Redesigning a minibinder against an ArsR family regulator

The target is an ArsR family transcriptional regulator from Thermoprotei, or possibly one domain of it. The site spans its strands, neighboring helices and loops, and its C-terminal tail.

Target sequence: MTSNIKKDFIERVLSSPGRYRVLKYLLINGGGNINKISRELDLSYSLVKKYLEEMISVGIVEEIRLGRTRYFTPVWTDPRLRILKELIDSEREE

The starting minibinder, 93 residues long: MKRFLLSRLQFIKLNFESNMFRTIYNGLENNKDLIAEVRRAVKGDKELEKIVDLILDIKSDVKFFLLYGEPEDKEILKEIYMPKIEEYIKLLQ

Co-folded model of the target and the binder:
């Protein structure tokens, strides 16, 4: 059995209210910085930073540096994120 | 700067395709300070300035649609903007 088992991060996110809320925020707002995510979700800066680092390590979030600002965006080409966004959108009315 | 603009265009494209127009406006409004910072940073680069201007035009027209638009205006906005969005996404990749 090879050790190249794909990480089961989507299951972990869906079972974790905090991780889910951060990822949903990014999908709905198109991205954000840690301070704004922390304030709007009422989660500590350190926790948001940790969750974003996990999401970067599995390839569903990308960090973009804009001078001194750290901007975090979904990897929009990830098909799992497109499916999740469609599910989230199906529960939202505009 | 290019990666940020690419991310913004991909966000807009996905939400045009799913008809989530308020989501487009809210996402652009919630990140307006970053967009303004990028606009200052790309000053002098004519191609990147055009892309920032496109994003701001989309935000303005989507806002007008949300306030005053008719249902058929959704398709009109997509017809106006999607070709340029796709062109710039291709250019920035």
């Amino acid at each position: 059995m090879t050790s190249n088992i794909k990480k089961d991060f989507i299951e972990r996110v869906l079972s974790s209210p905090g991780r889910y809320r951060v990822l949903k925020y990014l999908l709905i707002n198109g991205g954000g910085n840690i301070n704004k995510i922390s304030r709007e979700l009422d989660l500590s800066y350190s926790l948001v930073k940790k969750y974003l680092e996990e999401m970067i390590s599995v390839g569903i979030v990308e960090e973009i540096r804009l001078g001194r600002t750290r901007y975090f965006t979904p990897v929009w080409t990830d098909p799992r994120l497109r499916i999740l966004k469609e599910l989230i959108d199906s529960e939202r009315e505009e | 700067m290019k990666r940020f603009l690419l991310s913004r265009l991909q966000f807009i494209k996905l939400n045009f395709e799913s008809n989530m127009f308020r989501t487009i406006y809210n996402g652009l409004e919630n990140n307006k300070d970053l967009i303004a910072e990028v606009r200052r940073a790309v000053k002098g680069d004519k191609e990147l300035e055009k892309i920032v201007d496109l994003i701001l035009d989309i935000k303005s027209d989507v806002k007008f649609f949300l306030l005053y638009g008719e249902p058929e205006d959704k398709e009109i906005l997509k017809e106006i903007y999607m070709p340029k969005i796709e062109e710039y996404i291709k250019l920035l990749q």

All structures and effects on binding here are computed, with each call resting on a prediction of the interface and none on a measurement.

At the start, binder helix 1 runs from target Leu66 and Tyr71 past Gly30 to Trp76. The following loop and the beginning of helix 2 hold the target's tail at Arg92 and Glu94, and helix 2 then returns past target Asn29 to Leu66.

Mutant 1 is S7L/Q10V/G27H. Binder Ser7 hydrogen-bonds to target Thr73 and Trp76, Gln10 rests on that tryptophan, and Gly27 grazes target Asn29. Swapping these in is predicted to leave a far weaker binder. No reliable bound arrangement emerges. Losing the serine's bonds may contribute, but the changes cannot be separated.

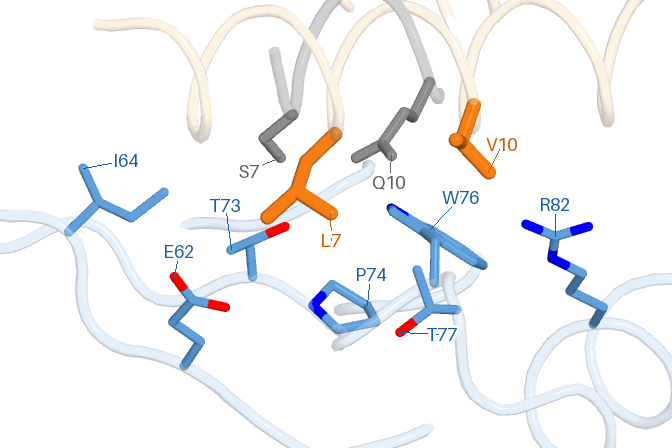
S7L and Q10V near target Thr73 and Trp76, with old side chains gray, new ones orange and target residues blue. Each close-up shows one of several predicted models, with close polar atoms joined by dashes; the discussion ignores those that don't recur across predictions.

Mutant 2 is F4Y/R22M/L34H. Binder Phe4 and Leu34 both lie against target Leu66 and Tyr71, while Arg22 holds target Glu94 through its backbone. Incorporating the set reduces predicted affinity. Those contacts survive and His34 bonds to target Asn33, but binder Met20 slips off target Arg92. No single cause stands out.

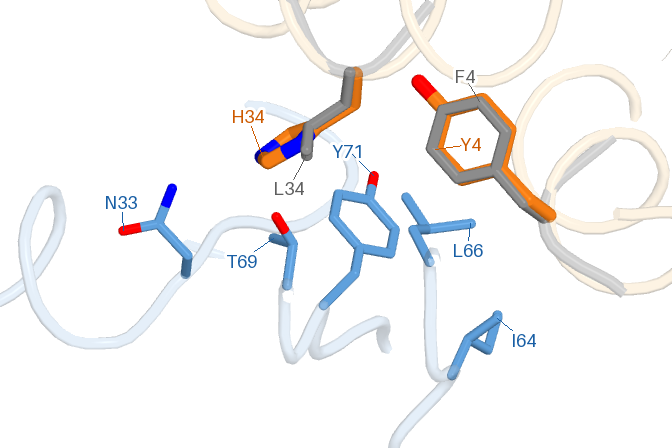
L34H and F4Y near target Asn33, Leu66 and Tyr71.

Mutant 3 is M20N, in the binder loop, where methionine nestles against target Asp89, Arg92 and Glu94. Placed in the best design so far, it seems highly unfavorable to modelled binding. The complex has no dependable geometry, suggesting that a short polar side chain cannot replace methionine's long nonpolar surface.

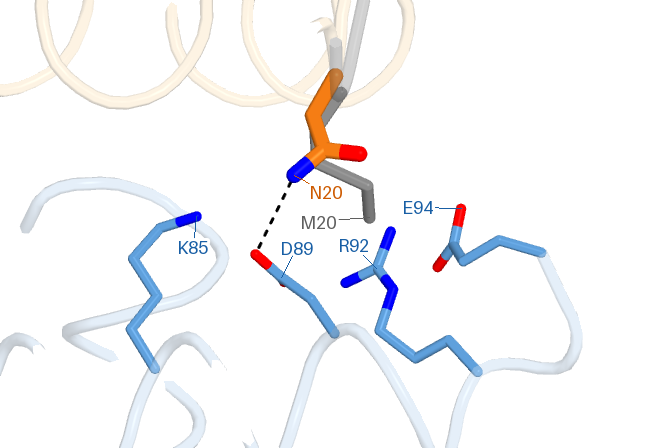
M20N near target Asp89, Arg92 and Glu94.

Mutant 4 is R22E/G27A/E37G, all in binder helix 2. Arg22 contacts target Glu94, Gly27 skims target Asn29, and Glu37 brushes the region of target Leu66. The set is worth a look because it impairs computed binding. Glu22 keeps the backbone bond and Ala27 meets target Asn29, while Gly37 makes no lasting contact. Repulsion from target Glu94, or a helix loosened by glycine, could be responsible.

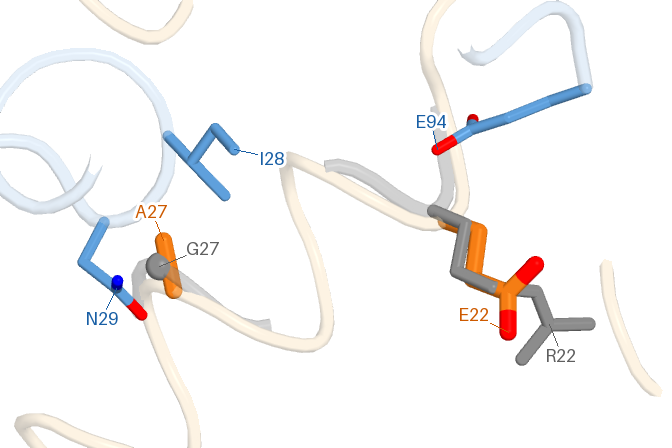
R22E and G27A near target Asn29 and Glu94.

Mutant 5 is F11Y/L14F/N26D. Binder Phe11 covers target Ile28, Asn29, Gly30 and Trp76; binder Leu14 shares that tryptophan, and Asn26 has no regular partner. Against the best design so far, this variant ties on predicted affinity and is set aside. Tyr11 adds a hydrogen bond to the backbone of target Ile28, and Phe14 reaches target Arg82, apparently without net benefit.

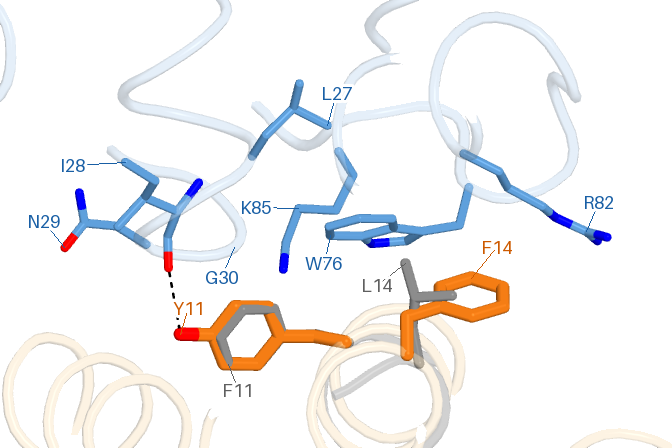
F11Y and L14F near target Ile28, Trp76 and Arg82.

Mutant 6 is L34E/A41Q, in binder helix 2. Leu34 touches target Leu66, Thr69 and Tyr71, while Ala41 makes no consistent contact. Swapping in the pair is expected to give a stronger binder, and both changes are carried forward. Glu34 still lies against target Leu66 and Tyr71 and bonds to Asn33, while binder Gln41 only skims the target. Glutamate may suit this edge by combining a nonpolar stem with a charged tip near target Lys36, though neither change is tested alone.

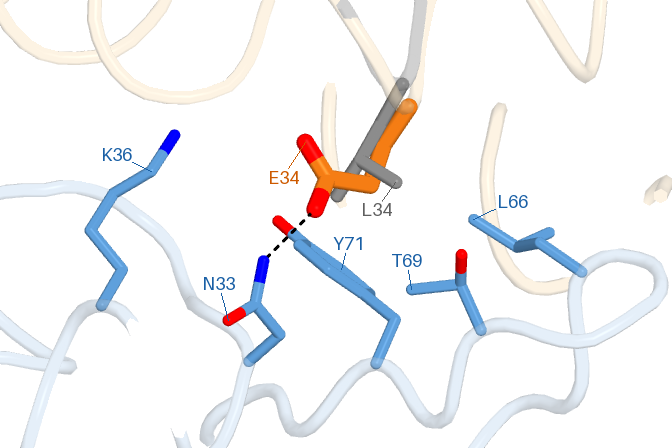
L34E near target Asn33, Lys36, Leu66 and Tyr71.

Mutant 7 is F4Y/S7V/N30R. Binder Phe4 sits on target Ile64, Leu66 and Tyr71, binder Ser7 bonds to target Thr73 and Trp76, and binder Asn30 bonds to target Asn29. Incorporating these lowers computed affinity. Tyr4 leaves target Ile64, Val7 offers only nonpolar contact, and Arg30 trades its side-chain bond for a salt bridge to target Glu40. The lost hydrogen bonds plausibly outweigh the gains.

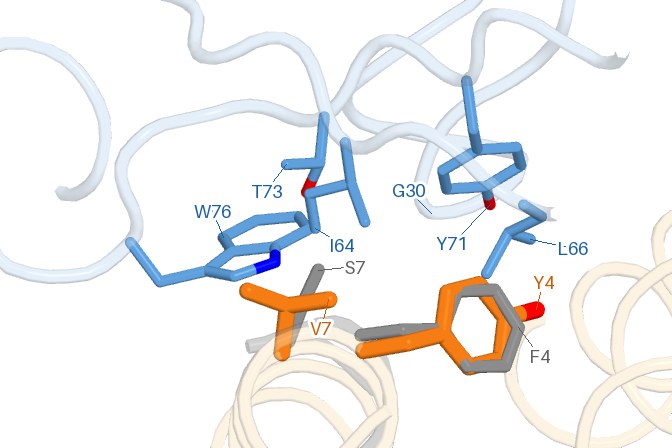
S7V and F4Y near target Ile64, Tyr71, Thr73 and Trp76.

Mutant 8 is R3K. In binder helix 1, Arg3 forms a salt bridge with target Glu62 and leans on Ile64. The change seems inconsequential for predicted binding and is not kept. Lysine preserves both interactions, so either positive side chain appears to serve.

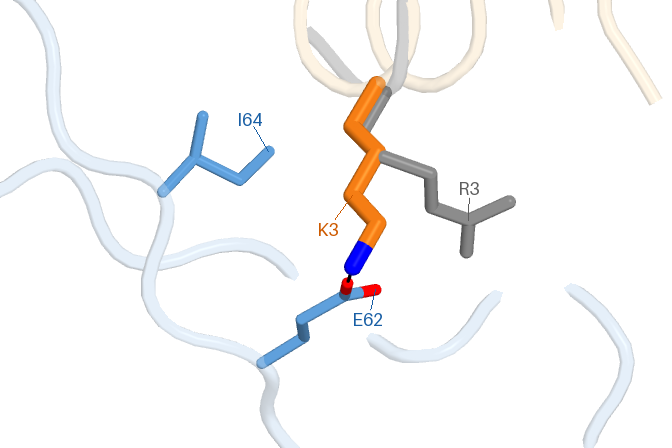
R3K near target Glu62 and Ile64.

Mutant 9 is M20D/E34A. Binder Met20 lies along the target's tail, and Glu34 bonds to target Asn33. The pair merits a look because it severely impairs modelled binding. The binder cannot be placed with confidence. Aspartate probably sacrifices packing while facing acidic target Asp89 and Glu94, and alanine cannot make the glutamate's bond.

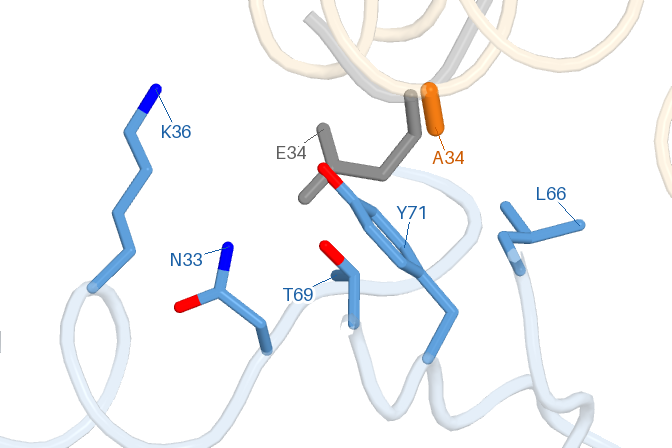
E34A near target Asn33, Leu66 and Tyr71.

Mutant 10 is R40K, at a binder helix 2 position without a stable target partner. It ties with the best design so far on expected affinity, and arginine stays. Lysine likewise stands clear of the target, which fits the tie.

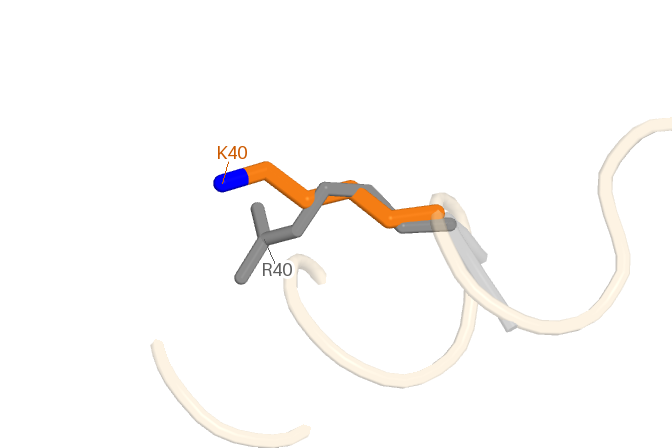
R40K, with no target residue close enough to draw.

Mutant 11 is F4V, replacing the binder ring that spans target Ile64, Leu66 and Tyr71. Swapping it in is predicted to leave a weaker binder. Valine touches the same residues, but its smaller surface probably covers this hydrophobic patch less fully.

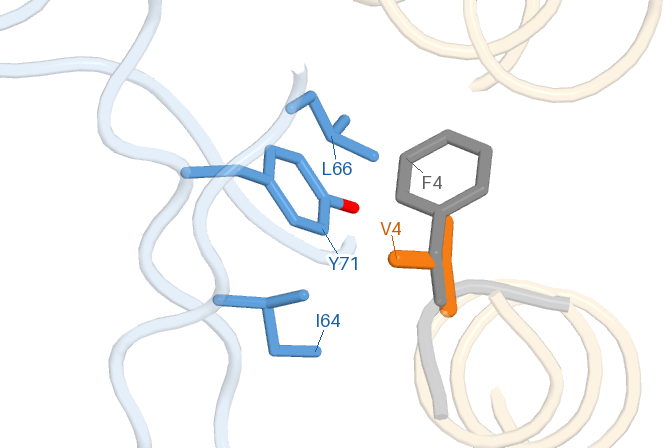
F4V near target Ile64, Leu66 and Tyr71.

Mutant 12 is R8K/K13Y/L91M. Binder Arg8, in helix 1, bonds to target Tyr71 and the backbone of Asn29 and Gly30; binder Lys13 and Leu91 lie outside the interface. Incorporating the set boosts predicted affinity, and all three are kept. Lys8 retains the bonds to target Gly30 and Tyr71 and settles against the tyrosine, which also gains a bond from binder Asn31. Binder Tyr13 and Met91 remain unengaged, so a snugger fit around that tyrosine is a possible explanation.

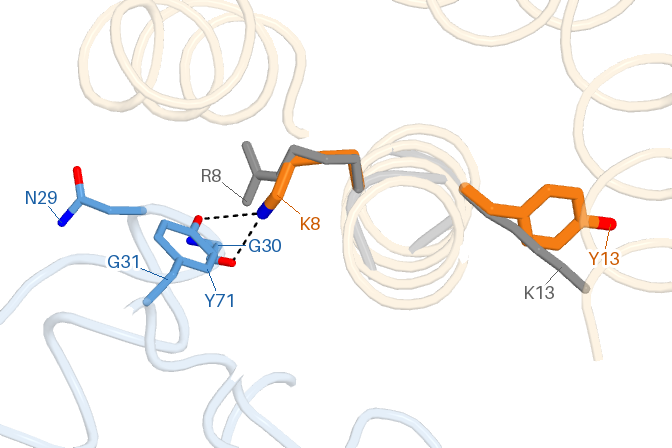
R8K and K13Y, with target Asn29, Gly30 and Tyr71.

Mutant 13 is M20I/E34N. Binder Met20 spans target Asp89, Arg92 and Glu94, and binder Glu34 meets target Asn33, Leu66 and Tyr71. The pair seems strongly unfavorable to computed binding. Ile20 reaches only target Asp89, Asn34 only target Tyr71, and binder Thr23 lets go of target Glu94. Shorter side chains may loosen both ends of the interface.

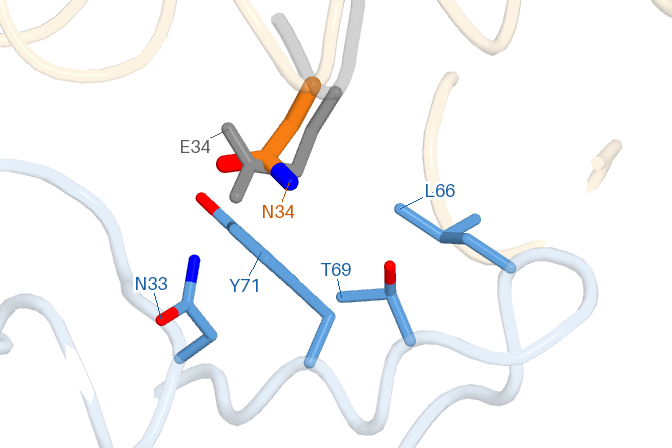
E34N near target Asn33, Leu66 and Tyr71.

Mutant 14 is F11V. The binder's ring bridges target Ile28, Asn29, Gly30 and Trp76. This change is worth noting because it greatly impairs predicted binding. Valine loses target Ile28 and Asn29, and binder Lys8 shifts off target Gly30 and Tyr71. The ring likely both fills this space and steadies its neighbors.

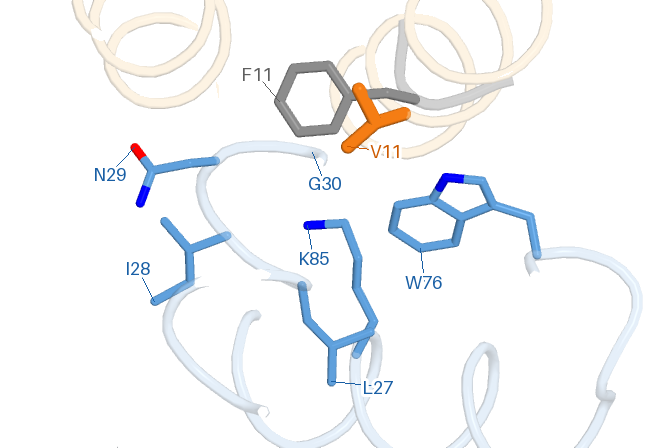
F11V near target Ile28, Asn29, Gly30 and Trp76.

Mutant 15 is F4I/F21M/R22P. Binder Phe4 covers the target's strand patch, while Phe21 and Arg22 make backbone bonds to target Glu94. Against the best design so far, the variant loses heavily on modelled affinity. No trustworthy complex results. Proline lacks the backbone hydrogen needed to donate such a bond, making it a suspect, although the other changes may contribute.

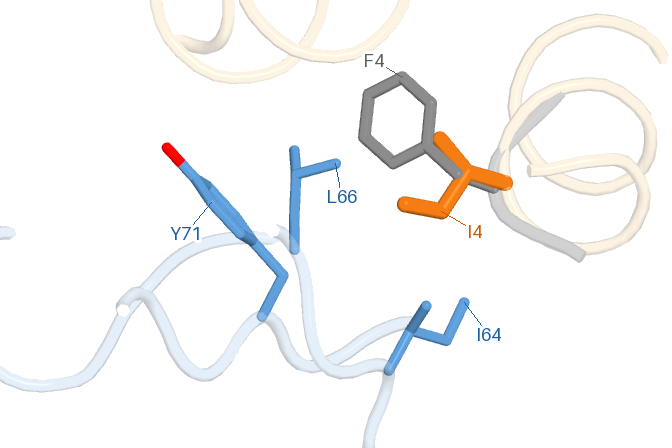
F4I near target Ile64, Leu66 and Tyr71.

Mutant 16 is F11Y/N31A. Binder Phe11 sits between target Ile28 and Trp76, and binder Asn31 bonds to target Tyr71 and the Asn29 backbone. Swapping these in is expected to leave an equally good binder, and neither is kept. Tyr11 again bonds to the backbone of target Ile28, while Ala31 gives up the asparagine's bonds. Gain and loss may cancel, or both may be small.

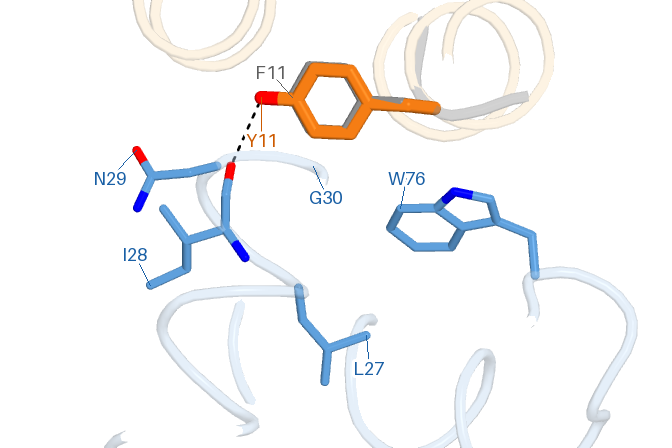
F11Y near target Ile28, Gly30 and Trp76.

Mutant 17 is L14V/M20R/N30D. Binder Leu14 touches target Trp76 and Arg82, binder Met20 lines the tail, and Asn30 bonds to target Asn29. Incorporating them reduces predicted affinity. Val14 keeps its partners, Asp30 bonds to target Tyr25, and binder Ser7 loses its bonds to target Trp76. Arg20 stays on the tail but brings positive charge near target Arg92, so its length may preserve packing at an electrostatic cost.

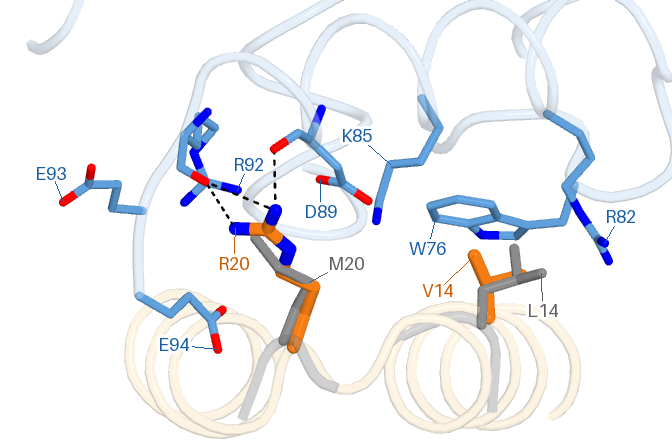
M20R and L14V near target Trp76, Arg82, Asp89 and Arg92.

Mutant 18 is K8R, a reversal at the binder lysine that bonds to target Gly30 and Tyr71. It seems unfavorable to computed binding. Arginine bonds to the backbone of target Asn29 instead of Gly30. It still bonds to target Tyr71 but no longer lies against it, and binder Asn31 loses its bond there. This isolates a preference for lysine, perhaps because it fits the space more neatly.

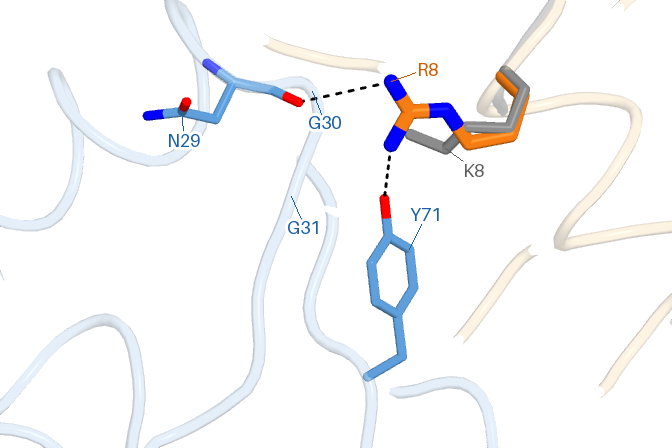
K8R near target Asn29, Gly30 and Tyr71.

Mutant 19 is Y68F, in binder helix 3, where tyrosine has no persistent target contact. It is worth a look because it improves predicted binding, and it is kept. Phenylalanine does not engage the target either, so the contacts do not explain the gain.

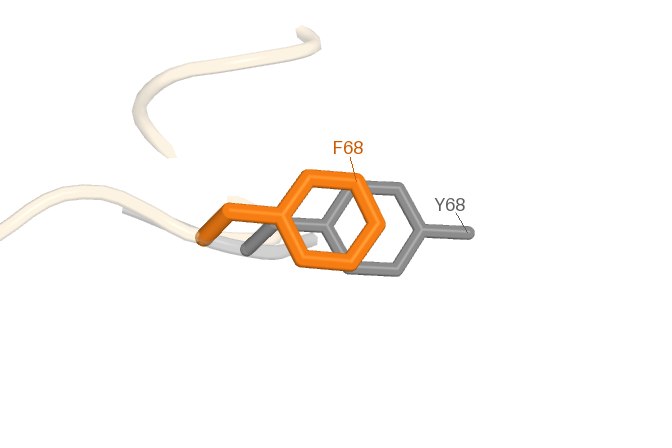
Y68F, with no target residue close enough to draw.

The best design overall carries R8K/K13Y/L34E/A41Q/Y68F/L91M. It has a confidently modelled interface and is predicted to bind far better than the start.

Final sequence: MKRFLLSKLQFIYLNFESNMFRTIYNGLENNKDEIAEVRRQVKGDKELEKIVDLILDIKSDVKFFLLFGEPEDKEILKEIYMPKIEEYIKMLQ

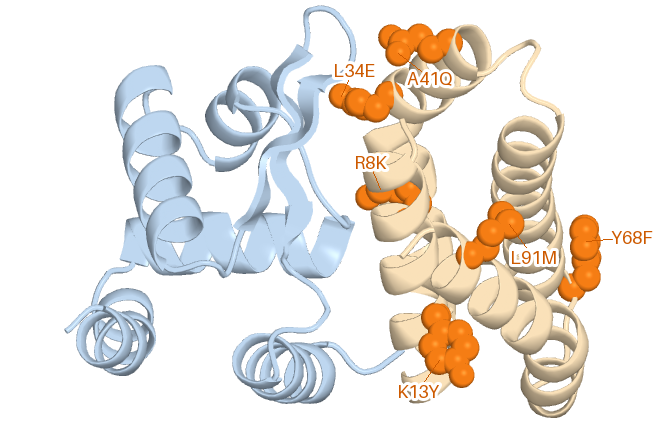
The final complex, with the target pale blue, the binder pale orange and side chains that differ from the start as orange spheres.

For this target, the predictions favor a first helix with phenylalanine at position 4 over target Ile64, Leu66 and Tyr71, and an aromatic ring at 11 between target Ile28 and Trp76. Around these they favor a positive charge at 3 for target Glu62, lysine at 8 for target Gly30 and Tyr71, and probably serine at 7 for target Thr73 and Trp76. The target's tail is best held by binder Met20, with hydrogen bonds from binder positions 21 to 23 to target Glu94. Glutamate looks suitable at binder position 34, though that evidence comes from combined changes.

The predictions argue against shrinking either ring to valine or putting a short polar residue at 20. More tentatively, they disfavor branched or charged residues at 20, nonpolar replacements at 7, and proline at 22.